Researcher: The target is a DUF2199 domain-containing protein from Bacteroidota.

Target sequence: MDNYKYTCSVCGEEHNEWPALGFISPDHYSYLSDEDKENIAVLDEDCCVIKHATQVDRFIRGVLVQKVQDSCQDLDYGLWVSLSEKSFEDYLEHYDDEDYKTSYFGWLCNKIPGYTFEKSIPATVYTQKGNQRPVIVPHKDFDHPFVHDYYNGITVEEAECRVAAMLRNLENG

Starting minibinder: MRIRTSSREAEENLRELWRRAEARGITPEEFAERLVASGLAKKARVEGDEIVVEPKIILFKREKEEGLEELRRRLS

Modelled complex:
């Protein structure tokens, strides 16, 4: 974990930077059989399309920034959001346009560990200048613990617990 | 040992994680088990000189990947 230490440009103090943890695909893709993944779906690092018999699901990858209380840094999640056909096509058309700024409505498509999900969380997805992934903002009025934590922030202890549970198991004997 | 996986981003990520685990004396078989137990991989196993991984959660970066050309062709 020592590789994540940085001197903060705001306060000048040395901090550990949390690695961002991202889902490789929307949950809808991960539940497909290997045959369906090959035959009806396309997945890359930033986009996913699943062509069912009666509908097409379209997803893009973005960054959700979880505020951490009393910290110079936040905890980033790489998450997938389903979009309408119109929004998805607009995103693809402008994917390489570093100055194109817009927003889309969508639904979160990953179940974040530590929470239970009975229905998808609605969000707005904002494209960013430069070569940056879009930013995902869940809708404030949606009544779910994840949304409450997003807007209120989590403790440093909670943020470190979420990251350490995954990475510590890989490195500690 | 080599990492084999379907995602280029995941492959680079897993190579670094394996390098760190190997440096601490973790065997390929134990690394595969830990990847699944931690939730970073859906499946992982050792096949000969490869660690074969179906990834789920990876170390994520803020910058977009280049080249949606293949995706666009397959969707056209």

Modeller: All structures and outcomes here are computed, not measured, with each effect judged by comparing predicted interfaces.

Researcher: The first mutant changes the binder by R8H, R20L, A21I and E65R. In helix 1, R8 and A21 graze the target, while R20 pairs with target E171. E65, in helix 3, contacts target E45, D46 and Y95.

Modeller: It is predicted to bind much worse, so the start remains our template. R65 reaches target Y91 and N131 to R133, and I21 meets L170 and E171. But L20 cannot form the salt bridge, a loss that may outweigh those gains.

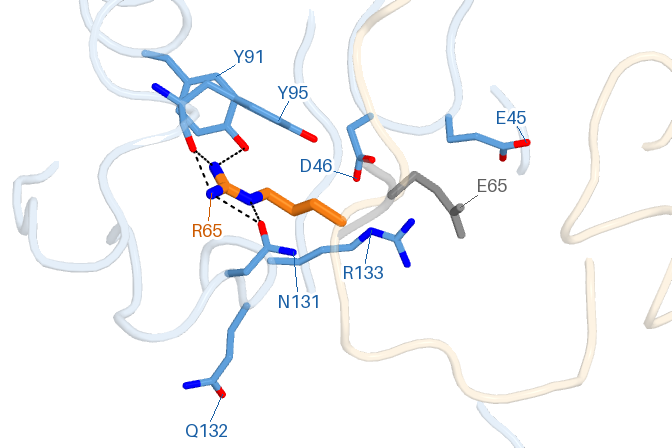
E65R near target Y91, Y95 and R133, with the old side chain gray, the new orange and target residues blue. The close-ups each come from a single predicted structure, whose polar contacts are dashed; the text follows the consensus of the predictions, so the two can differ.

Researcher: What about R34G, S38I and K64I? In helix 2, R34 hydrogen-bonds to the backbone of target N169 and N172, and S38 touches M166. K64 lies against target Y95 and N131 to R133.

Modeller: Together they are expected to hurt badly, and no reliable pose emerges. Glycine removes R34's hydrogen-bonding side chain and may loosen the helix.

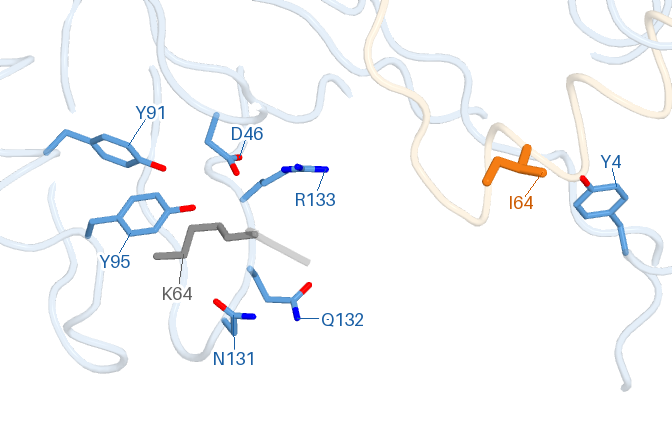
K64I near target Y95 and N131, overlaid on the earlier pose.

Researcher: Next come I26R, I58W, L68Y and L71I. Strand residue I58 touches target G22 and I24. In the loops, I26 meets target E171, and both leucines meet C47.

Modeller: Predicted binding is far worse, with the binder's placement uncertain. Tryptophan and tyrosine may crowd spots that suit smaller side chains.

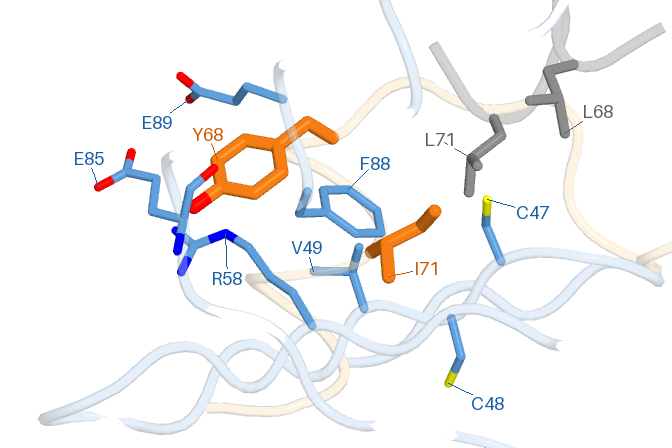
L71I and L68Y near target C47 and V49, overlaid on the earlier pose.

Researcher: And K56M, F60Y and K64S? K56 bonds to target I24's backbone, F60 on strand 4 nestles among A20, V63 and G78, and K64 contacts N131.

Modeller: This mutant is predicted to bind worse, in a shifted pose. Y60 hydrogen-bonds to target R61 but packs less widely, and S64 loses contact. A hydroxyl may suit that largely nonpolar pocket poorly.

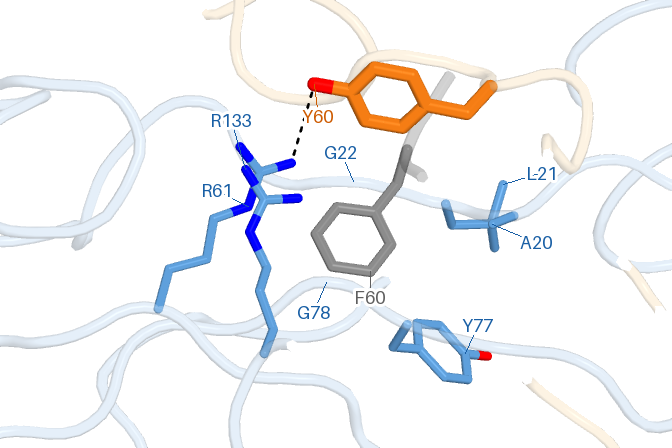
F60Y near target A20, G22 and R61.

Researcher: Consider E9Y, I58E, E63Y and L71Y. E9, in helix 1, pairs with target R61 and R133. E63's backbone bonds to target R133, I58 touches I24, and L71 touches V42.

Modeller: Expect these to hurt greatly; the model settles on no pose. Tyrosine cannot keep E9's salt bridges, and E58 puts charge beside a hydrophobic residue.

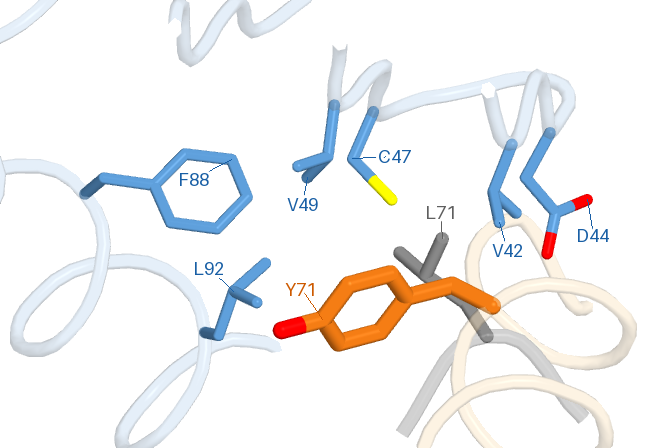
L71Y near target V42, C47 and V49.

Researcher: How do I57E, I58V and L71I fare? I57, on strand 4, rests against target L21 and F23, I58 against I24, and L71 against C47.

Modeller: Much worse binding is predicted, without a dependable pose. I suspect I57E, since burying a carboxylate is costly and the other edits are conservative.

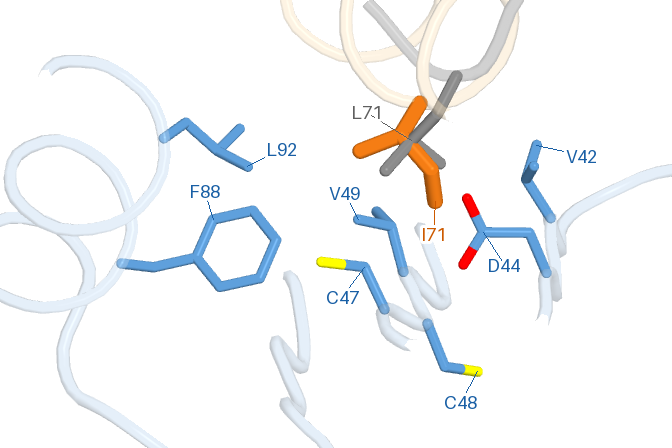
L71I near target V42, C47 and L92.

Researcher: Take E9D, E65R and R72N. E9 pairs with target R61 and R133, E65 touches E45, and loop residue R72 pairs with D96.

Modeller: They are expected to hurt severely. The pose shifts, R65 and N72 hold no steady contact, and D9 sits near target E45, a like charge. The lost salt bridges probably matter.

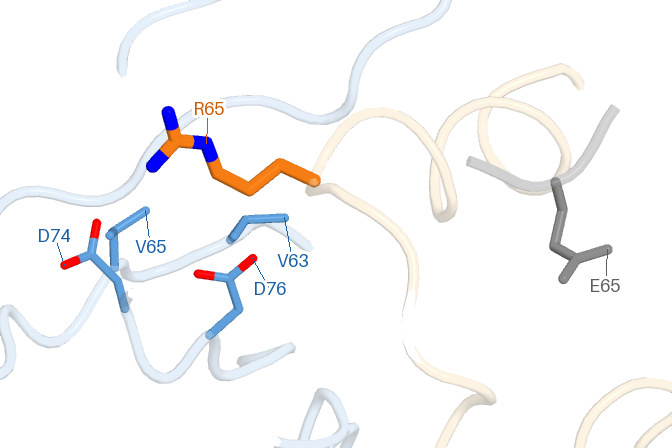
E65R near target V63 and D76, with the old binder overlaid on the new pose.

Researcher: What of K56H, I58V, E65M and E69H? K56 and I58 bond to the backbone of target I24 and G22. E65 lies against target E45, and loop residue E69 has no lasting contact.

Modeller: The mutant is predicted to bind better and becomes the template. The pose shifts, placing M65 against target A20, V63 and G78, partly replacing F60. H56 meets target F23, V58 keeps its backbone bond, and H69 hydrogen-bonds to E45 and R133. Burying methionine and shedding acidic charge plausibly both contribute.

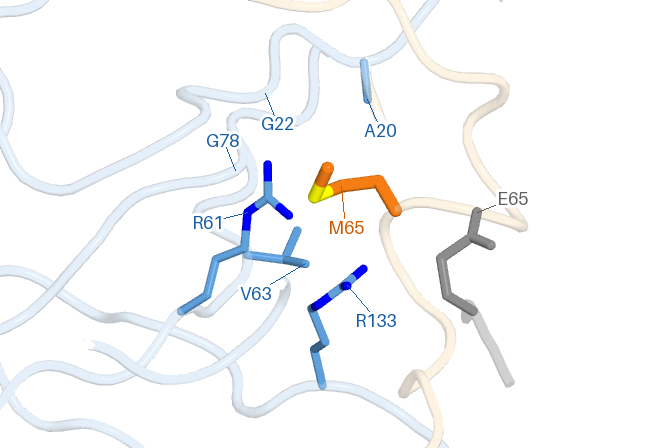
E65M near target A20, V63 and G78, with the old binder overlaid on the new pose.

Researcher: Now L35M, E54K, L59Y and E66Q. L35 in helix 2 touches target L170, and strand residue L59 touches P19 and L167. E54 pairs with target K37, and E66 bonds to R133's backbone.

Modeller: Binding is predicted to be far worse. In a shifted pose, M35 and Y59 leave target L170 and L167, K54 faces K37, and Q66 disengages. Lost packing and charge repulsion are likely causes.

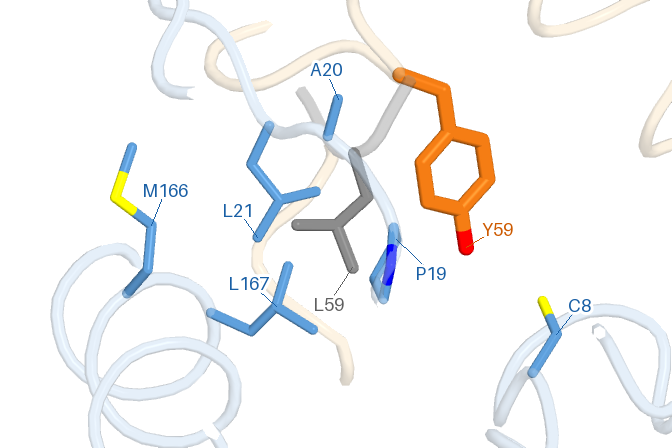
L59Y near target P19, L21 and L167.

Researcher: Suppose we make I57P, F60V, E66R and L68P. I57 touches target L21 and F23. F60, E66 and L68 bond to the backbone of target A20, R133 and N131.

Modeller: That is expected to hurt heavily, leaving no credible pose. Proline lacks an amide hydrogen and could disrupt both the strand and the loop.

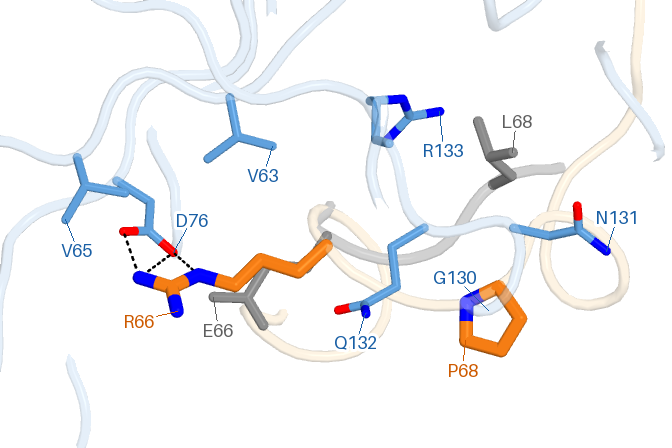
E66R and L68P near target D76, N131 and R133.

Researcher: And S38K, V58L, E63D and L68A? S38 touches target M166, V58 bonds to G22, E63 is near E17, and L68 covers Y95 and N131 to R133.

Modeller: The prediction is much worse binding and an unresolved pose. Alanine likely gives up L68's packing, while lysine brings charge to a nonpolar patch.

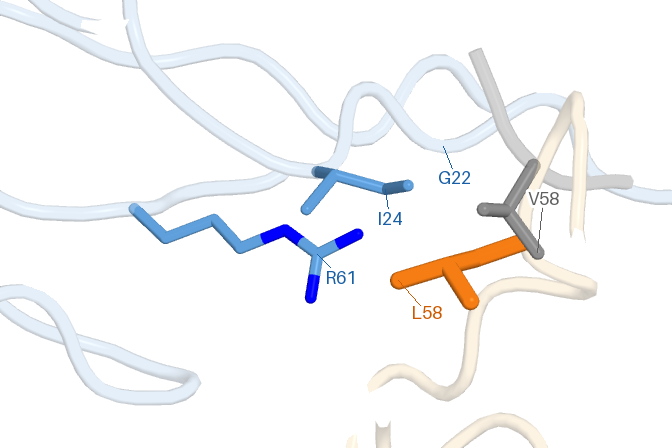
V58L near target G22, I24 and R61.

Researcher: Next are R20Y, V58S and M65W. R20 pairs with target E171, V58 bonds to G22, and M65 sits in the A20 pocket.

Modeller: These should hurt badly by prediction, with no trustworthy pose. Tryptophan may overfill the pocket, serine favors strands less than valine, and tyrosine cannot form the salt bridge.

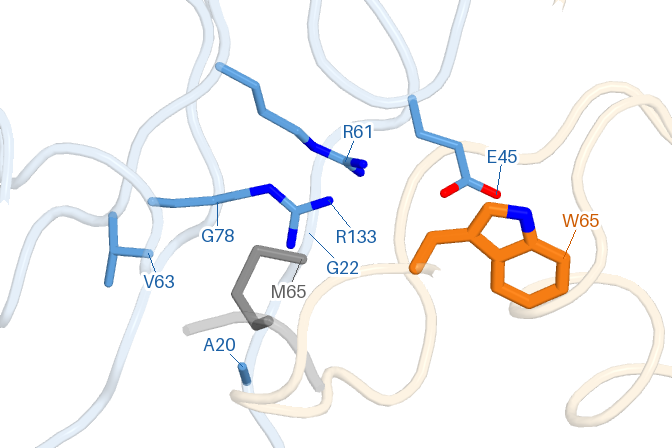
M65W near target A20, V63 and G78, overlaid on the earlier pose.

Researcher: What about L17Y, K42L and L71V? L17 in helix 1 touches target L170, K42 on strand 2 brushes S30 and Y31, and L71 meets Y95.

Modeller: They are expected to help, and all enter the template. Y17 spans target L167 and L170, L42 settles against S30 and Y31, and V71 keeps Y95. Broader hydrophobic contact is the likely gain.

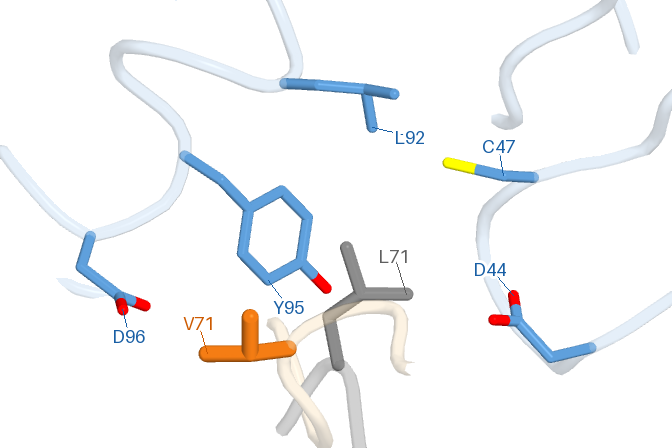
L71V near target L92 and Y95.

Researcher: Then E22R, F60M and K61E. E22 in helix 1 makes no steady contact, F60 touches target G22 and bonds to A20's backbone, and loop residue K61 skims Y4.

Modeller: This one is predicted to bind better, so it is the new template. M60 keeps the backbone bond and V58 gains contact with target G22, but R22 and E61 hold nothing. The contacts don't clearly explain the improvement.

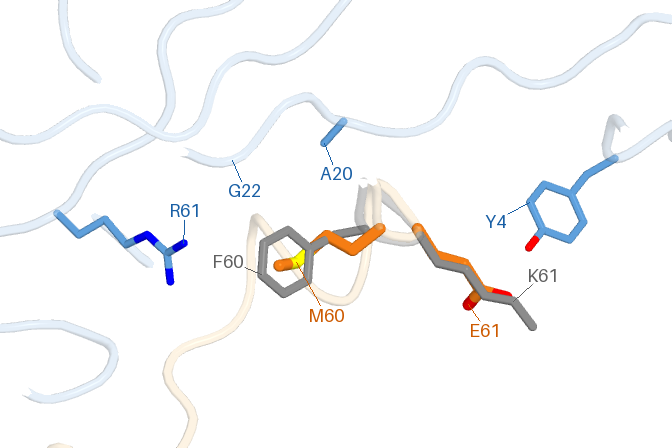
F60M and K61E near target Y4, A20 and G22.

Researcher: How about M60I, M65K and R73M? M60 bonds to target A20, M65 occupies the pocket beside it, and loop residue R73 is free of the target.

Modeller: Predicted binding is much worse. The pose shifts, I60 loses the backbone bond, and K65 pairs with target E45 instead of filling the pocket. That salt bridge seems poor compensation.

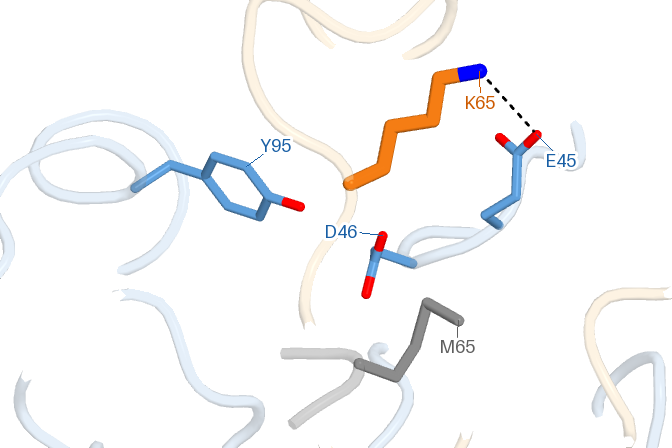
M65K near target E45, D46 and Y95, with the old binder overlaid on the new pose.

Researcher: Consider E54Y, R62K and K64A. E54 on strand 3 pairs with target K37. In helix 3, R62 rests on target D76 and K64's backbone bonds to R133.

Modeller: They are expected to hurt considerably, and the pose is undetermined. Losing E54's salt bridge may contribute, though nothing isolates it.

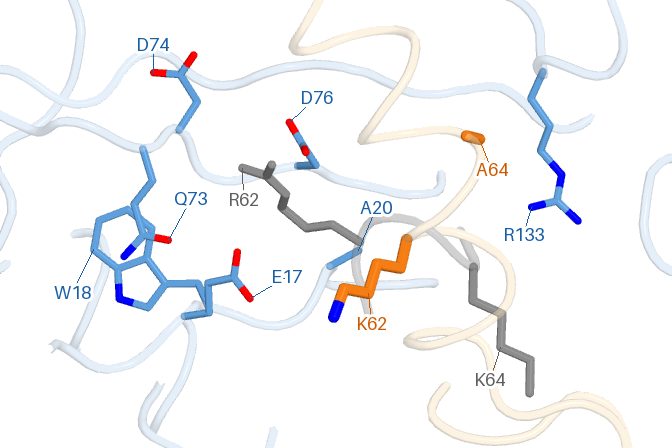
R62K and K64A near target D76 and R133.

Researcher: And E9D, M65Q and H69Y? E9 pairs with target R61, M65 touches A20, V63 and G78, and H69 meets E45.

Modeller: The mutant is predicted to bind far worse. Y69 keeps its contact, but D9 seems too short to reach target R61. Q65 hydrogen-bonds to that arginine yet loses V63, suggesting the pocket prefers a nonpolar side chain.

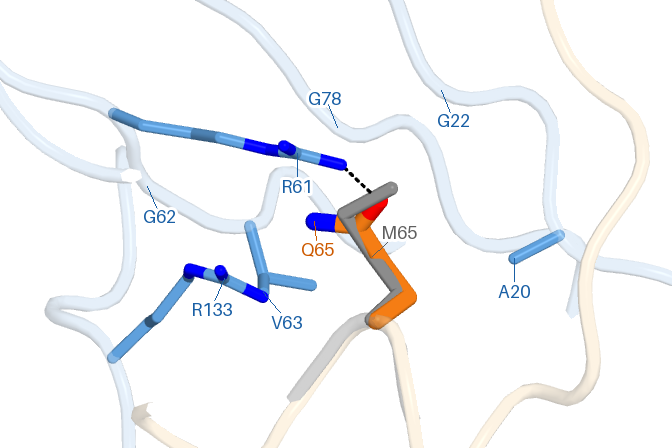
M65Q near target A20, R61 and V63.

Researcher: What of A21Y, P55I, H56L and V58Y? A21 and P55 graze target L170 and I24, H56 touches F23, and V58 touches G22 and I24.

Modeller: Expect them to hurt substantially. Y21 hydrogen-bonds to the backbone of target L170 and E171, and Y58 to R61. However, L56 loses target F23, and binder R20 and I26 stop packing against E171. The new bulk may displace useful contacts.

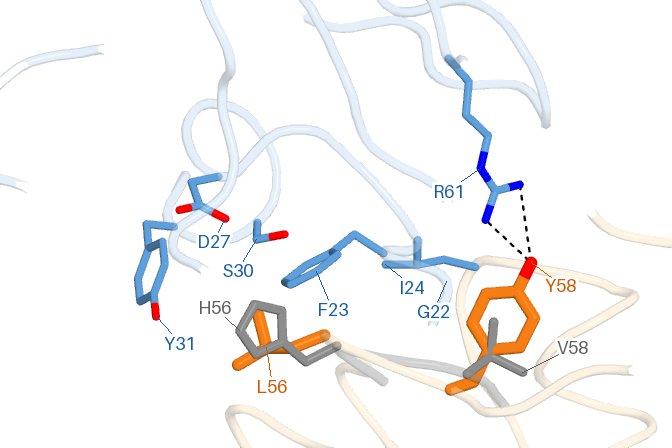
V58Y and H56L near target F23, I24 and R61.

Researcher: Which design is best overall?

Modeller: The template carrying L17Y, E22R, K42L, K56H, I58V, F60M, K61E, E65M, E69H and L71V. It is predicted to bind far better than the start, with a confidently modelled interface.

Final binder: MRIRTSSREAEENLREYWRRARARGITPEEFAERLVASGLALKARVEGDEIVVEPHIVLMEREKMEGLHEVRRRLS

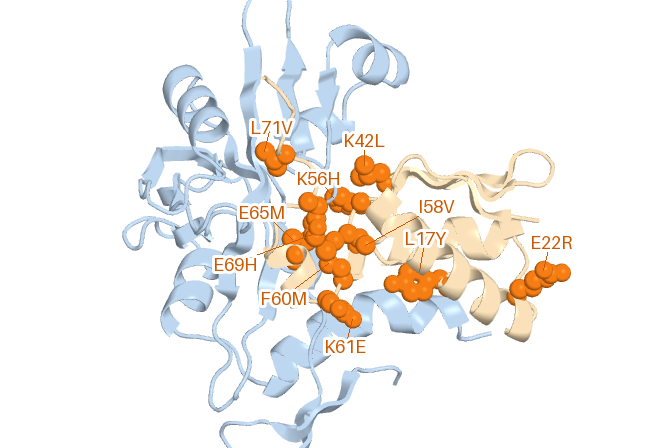
The final complex, target pale blue and binder pale orange, with changed side chains as orange spheres.

Researcher: So what does this target want?

Modeller: Edits came in groups, so individual roles are inferred. The predictions favor backbone pairing from binder positions 56, 58 and 60 to target I24, G22 and A20, with hydrophobic I57 and L59 covering L21 and compact valine at 58. Methionine at 65 suits the target's A20, V63 and G78 pocket, and L68 lies along its N131 to R133 loop. Binder Y17, L35 and L40 cover the target's M166, L167 and L170 patch, while L42 meets Y31.

Around this core, they favor keeping binder E9, R20 and E54 paired with target R61, E171 and K37, and binder R34's hydrogen bonds. They disfavor proline in the paired strand, charge on nonpolar patches, large aromatics at 58 or 65, and trading established packing for new polar contacts.